# Side-chain swaps in a minibinder against a DUF3783 protein

The target was a DUF3783 domain-containing protein from Lachnospiraceae.

Target sequence: MRETILLFNFSDGDRKKKLLRALLPLRMKVKEIAVEEYGKPLGDLAGIKGFSMNGEESFSGEGRMTLGELSGEMLVMAGLSENQVDQVLKALRRAGLDIPYKAVLTAANQNWNVWELFQEIKKEHETMAGINVK

Starting minibinder: MSRRFFRRLSRRLKGNPEEALRAIYGLAERRGLSAKETKKALKEAYREFSLEEVKAFKELLIKKLGKEEPSELTPILFFKALNEVIEEKESQ

Computed backbone of the complex, before any changes:
């Protein structure tokens, strides 16, 4: 799998330009995912070979509570080593970009659609930050 | 940072594991640590505790998240640090 960064809901043009410029030197595949593709499995969006045979379960659309944008920017890292994750974080810090929802593509979540992933990492984020989500 | 962090962590973990988990998360977030720095700091803190205590921290985190395999980077790092320390202590 090629090292890939998926970008979701970066609607601010200036922030998006800064982000793309910051990521460019890392020589990773960077894909902006349009909202029309949010129903697709993340594994398919990341370009995992052969994944589409497993992606049919995510087509159920259970995470599609509202059609449209997410309530925040999301960055998903697929196929990155620990060193490469740090390269991304360093680039974001140097660019002054605060992106609160950063996720890693896993065997468990590659079958989810974008809304399902965002809902889950939002819950995880609140749990870690406030420890009072539940 | 490490010495002050460890003293604060040790005191909180002995008093209330949930407060200690919150404190570790807040410190890592506020400092803007890299993934490597975050995991290293977590492992250094967890090494100060017994194997039994580190396992209890892992179970508390699972209980709070409702899962063992999170998708967000930060909790992934927490689980990686816990698992690595558990493995180290079990191999001694």
């Amino acid at each position: 799998m090629r090292e890939t960064i998926l970008l979701f809901n970066f609607s601010d043009g200036d922030r998006k330009k800064k982000l793309l410029r910051a990521l460019l030197p890392l020589r990773m595949k960077v894909k902006e995912i349009a909202v029309e593709e949010y129903g697709k499995p993340l594994g398919d969006l990341a370009g995992i070979k052969g994944f589409s045979m497993n992606g049919e379960e995510s087509f159920s659309g259970e995470g599609r509570m509202t059609l449209g944008e997410l309530s925040g920017e999301m960055l998903v890292m697929a196929g990155l080593s620990e060193n490469q994750v740090d390269q991304v974080l360093k680039a974001l810090r140097r660019a002054g970009l605060d992106i609160p929802y950063k996720a890693v593509l896993t065997a468990a979540n590659q079958n989810w659609n974008v809304w399902e992933l965002f809902q889950e990492i939002k819950k995880e984020h609140e749990t870690m930050a406030g420890i009072n989500v539940k | 940072m490490s010495r002050r962090f460890f003293r604060r962590l040790s005191r909180r973990l002995k008093g209330n594991p949930e407060e200690a988990l919150r404190a570790i998360y807040g410190l890592a977030e506020r400092r803007g640590l890299s993934a490597k720095e975050t995991k290293k700091a977590l492992k250094e803190a967890y090494r100060e505790f017994s194997l039994e205590e580190v396992k209890a921290f892992k179970e508390l985190l699972i209980k709070k998240l409702g899962k063992e395999e999170p998708s967000e980077l930060t909790p992934i790092l927490f689980f990686k640090a816990l698992n690595e320390v558990i493995e180290e202590k079990e191999s001694q």

All structures and binding effects described here were predicted by computation, not measured.

## Round 1: E72H

The binder's loop residue Glu72 became histidine. It had rested against target Ile121, Glu124 and His125, hydrogen-bonding to the latter two.

Predicted binding improved under E72H, and this design became the parent sequence. His72 kept those neighbours, gave up the hydrogen bonds to His125 and gained one to the backbone of target Pro100. Removing a negative charge beside Glu124 probably helped, as may the new bond.

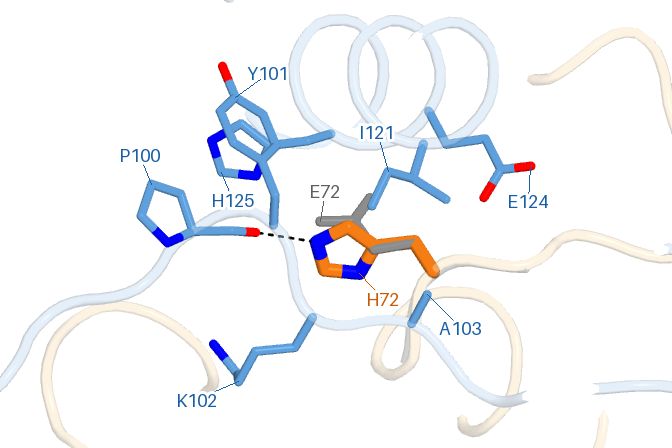
E72H, with the old side chain in gray, the new one in orange, and target residues including Pro100, Ile121, Glu124 and His125 in blue. Here and below, any dashes link polar atoms that lie close in one sampled model; the discussion ignores those that don't recur across predictions.

## Round 2: R31N

Asparagine replaced Arg31, which sat in the binder's second helix and only grazed target Arg93.

The affinity computed for R31N roughly equalled that of the parent sequence, which was retained. Asn31 lay against Arg93 and hydrogen-bonded to it through its own backbone, but the added contact brought no clear benefit.

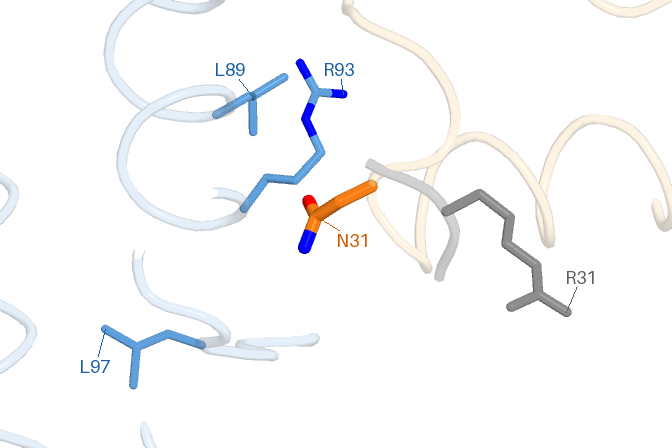
R31N beside target Leu89, Arg93 and Leu97.

## Round 3: E29G

Glu29, in the same binder helix, had formed a salt bridge with target Lys102. It was swapped for glycine.

The prediction placed E29G below the parent sequence. Gly29 made no lasting contact with the target, and binder Tyr25 lost its hold on target His125. The missing charge pair was a likely cause, and glycine's flexibility may also have loosened the helix.

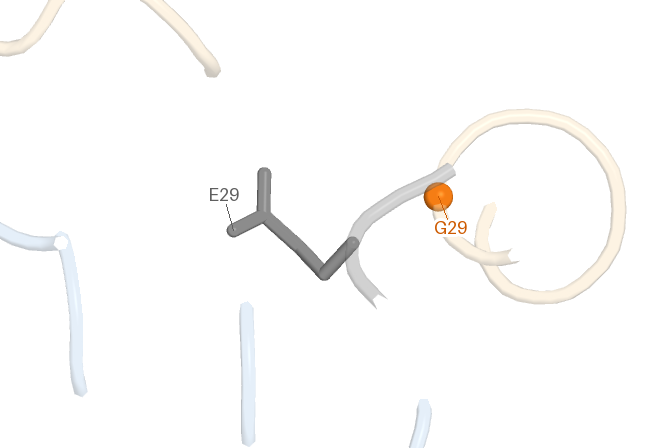
E29G, with the old binder overlaid on the new pose and no target residue near enough to draw.

## Round 4: S71D

Aspartate took the place of Ser71 in the binder's loop. The serine had hydrogen-bonded to target Asn109 and, through its backbone, to target Val104 and Glu124.

When S71D was introduced, the modelled complex was weaker. Asp71 kept these bonds and touched target Trp112, but it brought a negative charge close to target Glu120 and Glu124. Repulsion from that acidic pair probably outweighed the extra contact.

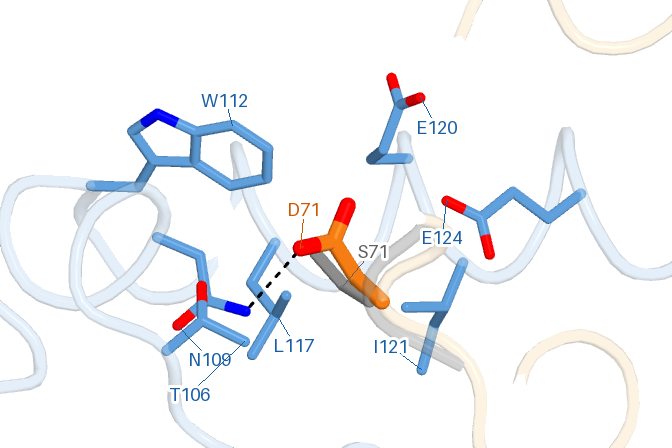
S71D among target Asn109, Trp112, Glu120 and Glu124.

## Round 5: K67Y

The binder's loop residue Lys67, which had made salt bridges to target Glu120 and Glu124, was changed to tyrosine.

Binding was predicted to suffer under K67Y. Tyr67 hydrogen-bonded to both glutamates and still leaned on Glu124. The partners were the same, but a neutral hydroxyl was apparently a poor substitute for a positive charge between two acids.

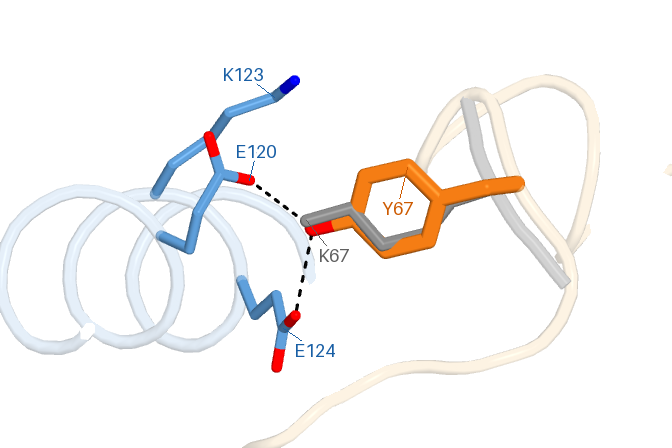
K67Y with target Glu120, Lys123 and Glu124.

## Round 6: R31W

Binder Arg31, with its glancing contact to target Arg93, was swapped for tryptophan.

The expected affinity with R31W trailed that of the parent sequence. Trp31 likewise only brushed Arg93, while binder Leu73 lost contact with target Met77 and Val104. Since the smaller asparagine had been tolerated, the bulky ring seemed a likelier cause than the loss of arginine's charge.

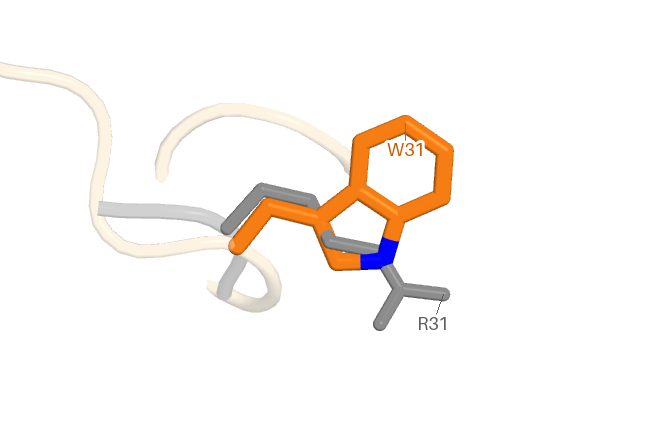
R31W, with no target residue close enough to be shown.

## Round 7: L77A

Leu77, in the binder's fifth helix, had no persistent contact with the target. It was shortened to alanine.

Modelling put L77A below the parent sequence. Ala77 did not engage the target either, and among several shifts elsewhere, binder Leu73 came away from target Val104. Direct contacts did not explain the result, though the leucine may have helped hold its helix in place.

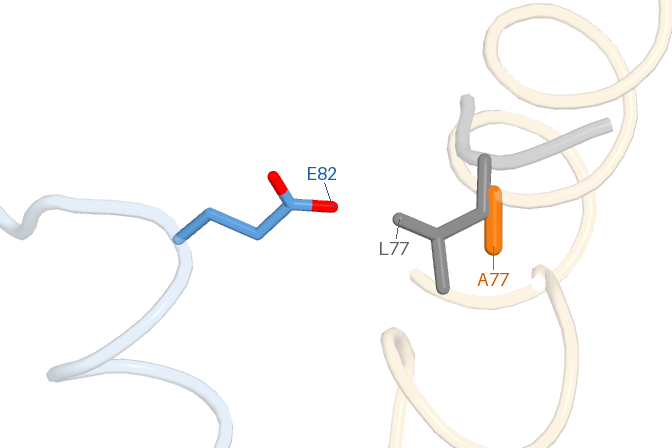
L77A near target Glu82.

## Round 8: P75S

Serine replaced Pro75, which lay early in the binder's fifth helix and lightly touched target Glu124 and Met128.

With P75S in place, the predicted complex was weaker. Ser75 gained a hydrogen bond to Glu124, but the one between binder Tyr25 and target His125 disappeared. Proline's rigidity may have been worth more here than a new polar contact.

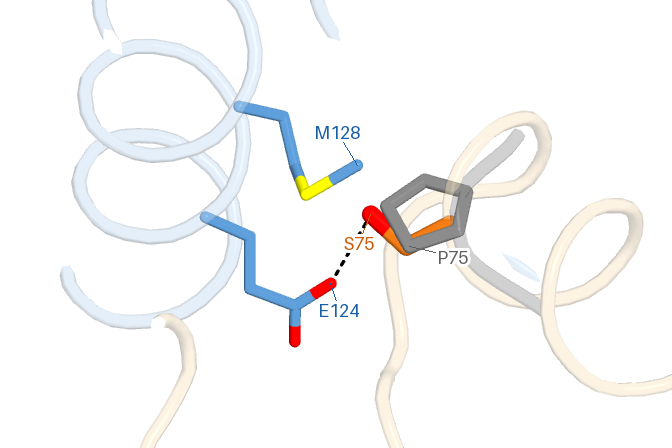
P75S next to target Glu124 and Met128.

## Round 9: E29A

Binder Glu29, the salt-bridge partner of target Lys102, was changed to alanine.

Computed binding was impaired under E29A. Ala29 had no stable target contact, and binder Leu65 parted from target Met128. Alanine suits helices well, so glycine's flexibility could not account for both results at this position. The lost salt bridge was the more plausible common cause.

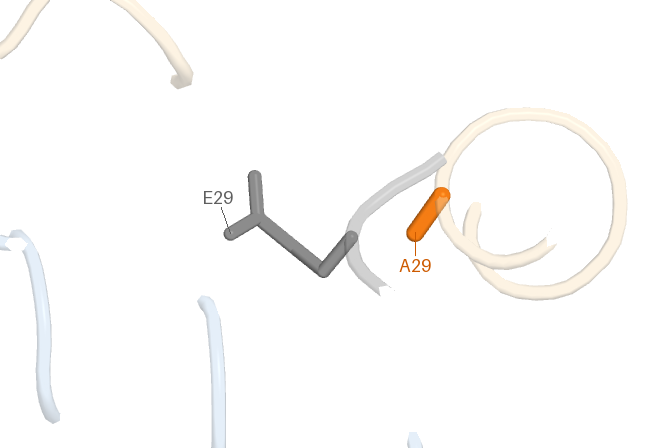
E29A, with the old binder superimposed on the new pose and no target residue within drawing range.

## Round 10: H72D

Aspartate replaced His72 in the binder's loop. The histidine had bonded to the backbone of target Pro100 and nestled against target Ile121, Glu124 and His125.

The affinity predicted for H72D fell short of that of the parent sequence. Asp72 kept Ile121 and Glu124 but lost Pro100 and His125, and binder Tyr25 also let go of His125. Both acidic residues had now fared worse than histidine, suggesting that this site preferred a largely neutral ring able to donate a hydrogen bond.

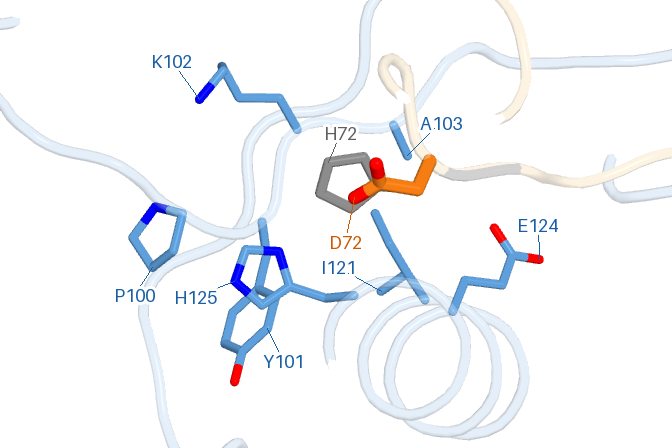
H72D amid target Pro100, Ile121, Glu124 and His125.

## Round 11: E29T

Threonine was substituted for binder Glu29, which in the parent sequence paired with target Lys102.

In the predictions, E29T ranked below the parent sequence. Thr29 found no steady partner, and a new salt bridge between binder Glu37 and target Arg93 did not make up the difference. Polarity alone seemed insufficient, and the position probably needed glutamate's charge and reach.

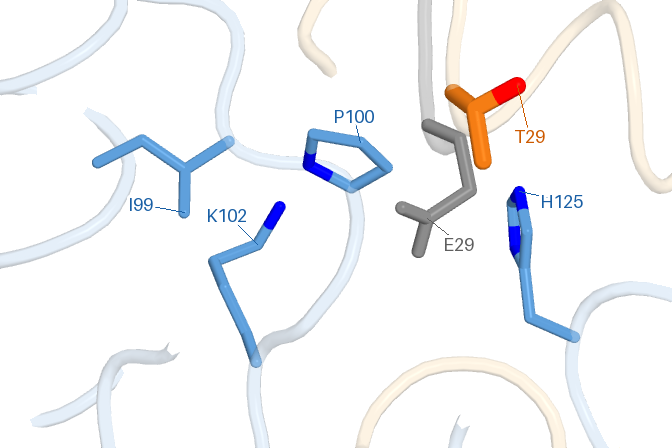
E29T with target Ile99, Pro100, Lys102 and His125.

## Round 12: Y25W

Tyr25, in the binder's second helix, became tryptophan. It had hydrogen-bonded to target His125 and lain against that residue, Met128 and Ala129.

Introducing Y25W weakened the modelled complex. Trp25 retained only Met128, and contacts from binder Arg22, Leu65 and Leu73 were also lost. The larger ring, lacking tyrosine's hydroxyl, apparently could not reproduce the fit along this target helix.

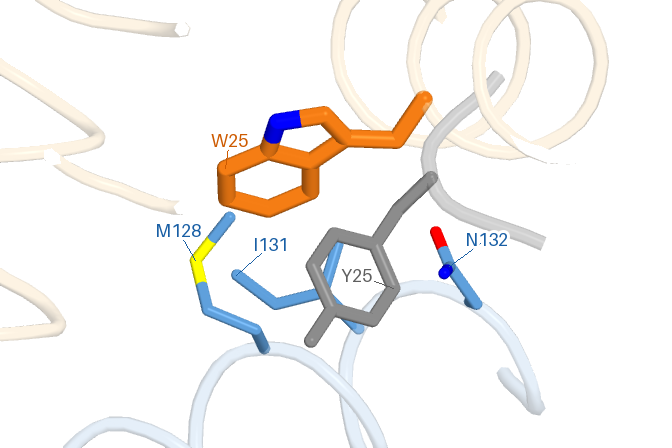
Y25W, with the old binder laid over the new pose, near target Met128, Ile131 and Asn132.

## Round 13: F78L

Phe78, in the binder's fifth helix, had pressed against target Met128. It was swapped for leucine.

Predicted binding declined under F78L. Leu78 scarcely reached Met128, and binder Leu73 lost its contact with target Val104. Aromatic rings pair well with methionine, and the smaller leucine, although also hydrophobic, probably covered too little of it.

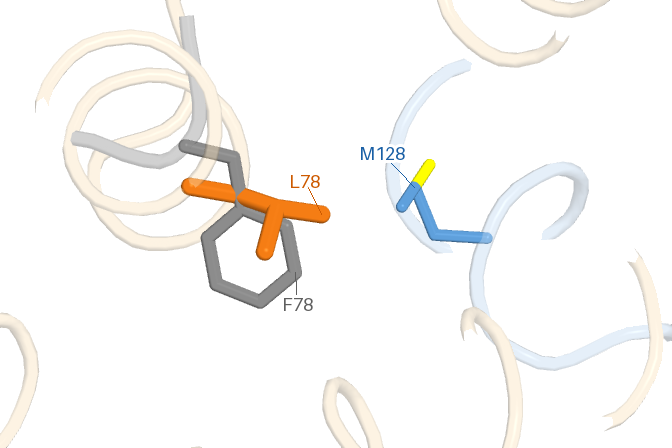
F78L beside target Met128.

## Round 14: K80R

Arginine replaced Lys80, a residue of the binder's fifth helix with no lasting target contact.

The computed affinity with K80R exceeded that of the parent sequence, and the swap was carried forward alongside E72H. Arg80 formed a salt bridge with target Glu82. The charge was unchanged, so the gain probably came from arginine's longer reach and its broad guanidinium group, which pairs readily with a carboxylate.

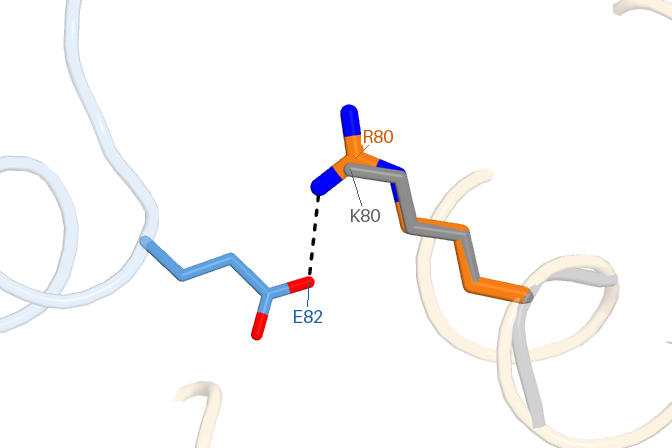
K80R with target Glu82.

## Round 15: L33F

Leu33, in the loop after the binder's second helix, had just skimmed target Leu89. It was changed to phenylalanine.

Modelling placed L33F below the updated parent sequence. Phe33 made only marginal contact with target Leu89 and Arg93. Among other rearrangements, binder His72 switched its hydrogen bond from the backbone of target Pro100 to that of Lys102. The ring may have nudged the binder without finding a pocket of its own.

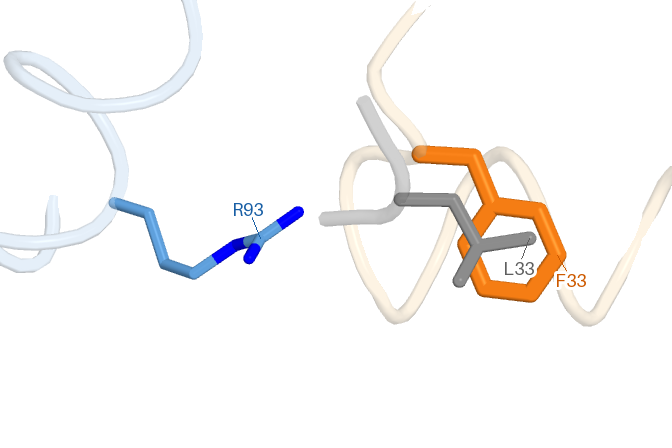
L33F near target Arg93.

## Round 16: I24F

Ile24, in the binder's second helix, had no steady partner on the target. It was swapped for phenylalanine.

When I24F was introduced, the predicted complex was tighter, and the swap was kept. Phe24 did not engage the target itself, but binder Ala35 met target Glu82, binder Glu37 formed a salt bridge with target Arg93, and binder Pro75 settled against target Met128. Altered packing within the binder may have been responsible. The contacts alone did not settle this, since the first two had also appeared with L33F.

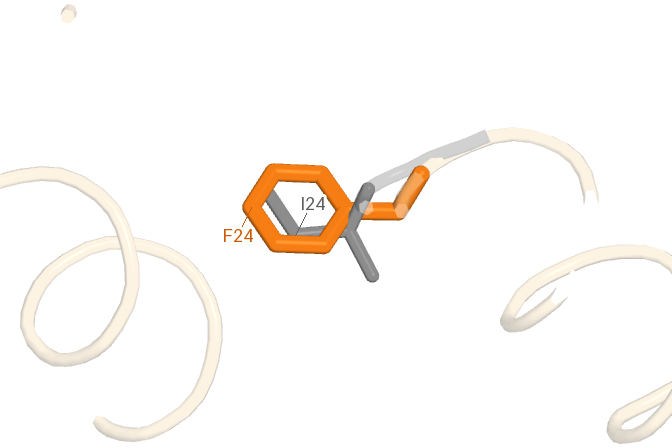
I24F, with no target residue near enough to appear.

## What this target wants from a binder

The best design combined E72H, K80R and I24F, and its predicted binding was far better than that of the starting minibinder.

Final sequence: MSRRFFRRLSRRLKGNPEEALRAFYGLAERRGLSAKETKKALKEAYREFSLEEVKAFKELLIKKLGKEEPSHLTPILFFRALNEVIEEKESQ

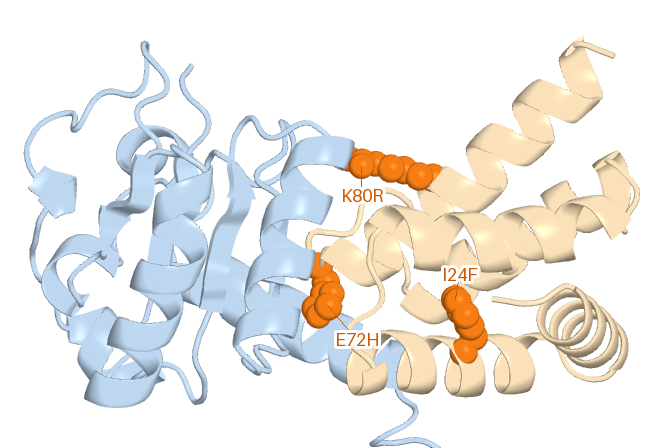
The whole final complex, with the target in pale blue, the binder in pale orange and the side chains that differ from the start as orange spheres.

The predictions favored an interface centred on binder residues 71 to 73. Ser71 and Leu73 made backbone hydrogen bonds to target Val104 and Lys102, and the leucine's side chain lay against target Met77, Val85 and Leu89. Histidine suited position 72 better than either acid. Nearby, target Met128 was surrounded by binder Tyr25, Leu61, Leu65, Pro75 and Phe78, with tyrosine preferred to tryptophan at 25, proline to serine at 75, and phenylalanine to leucine at 78.

Around this centre, the predictions favored long side chains of complementary charge: binder Lys67 for target Glu120 and Glu124, and binder Arg80 for target Glu82. Binder Glu29 outperformed every replacement tried, although its salt bridge to target Lys102 was not among the final design's contacts. Positions without direct contact also mattered, with phenylalanine preferred at 24 and leucine at 77.

The predictions argued against placing acids beside target Glu120 and Glu124, trading salt bridges for neutral groups, and adding bulky rings at binder positions 31 and 33, where they found little to rest against.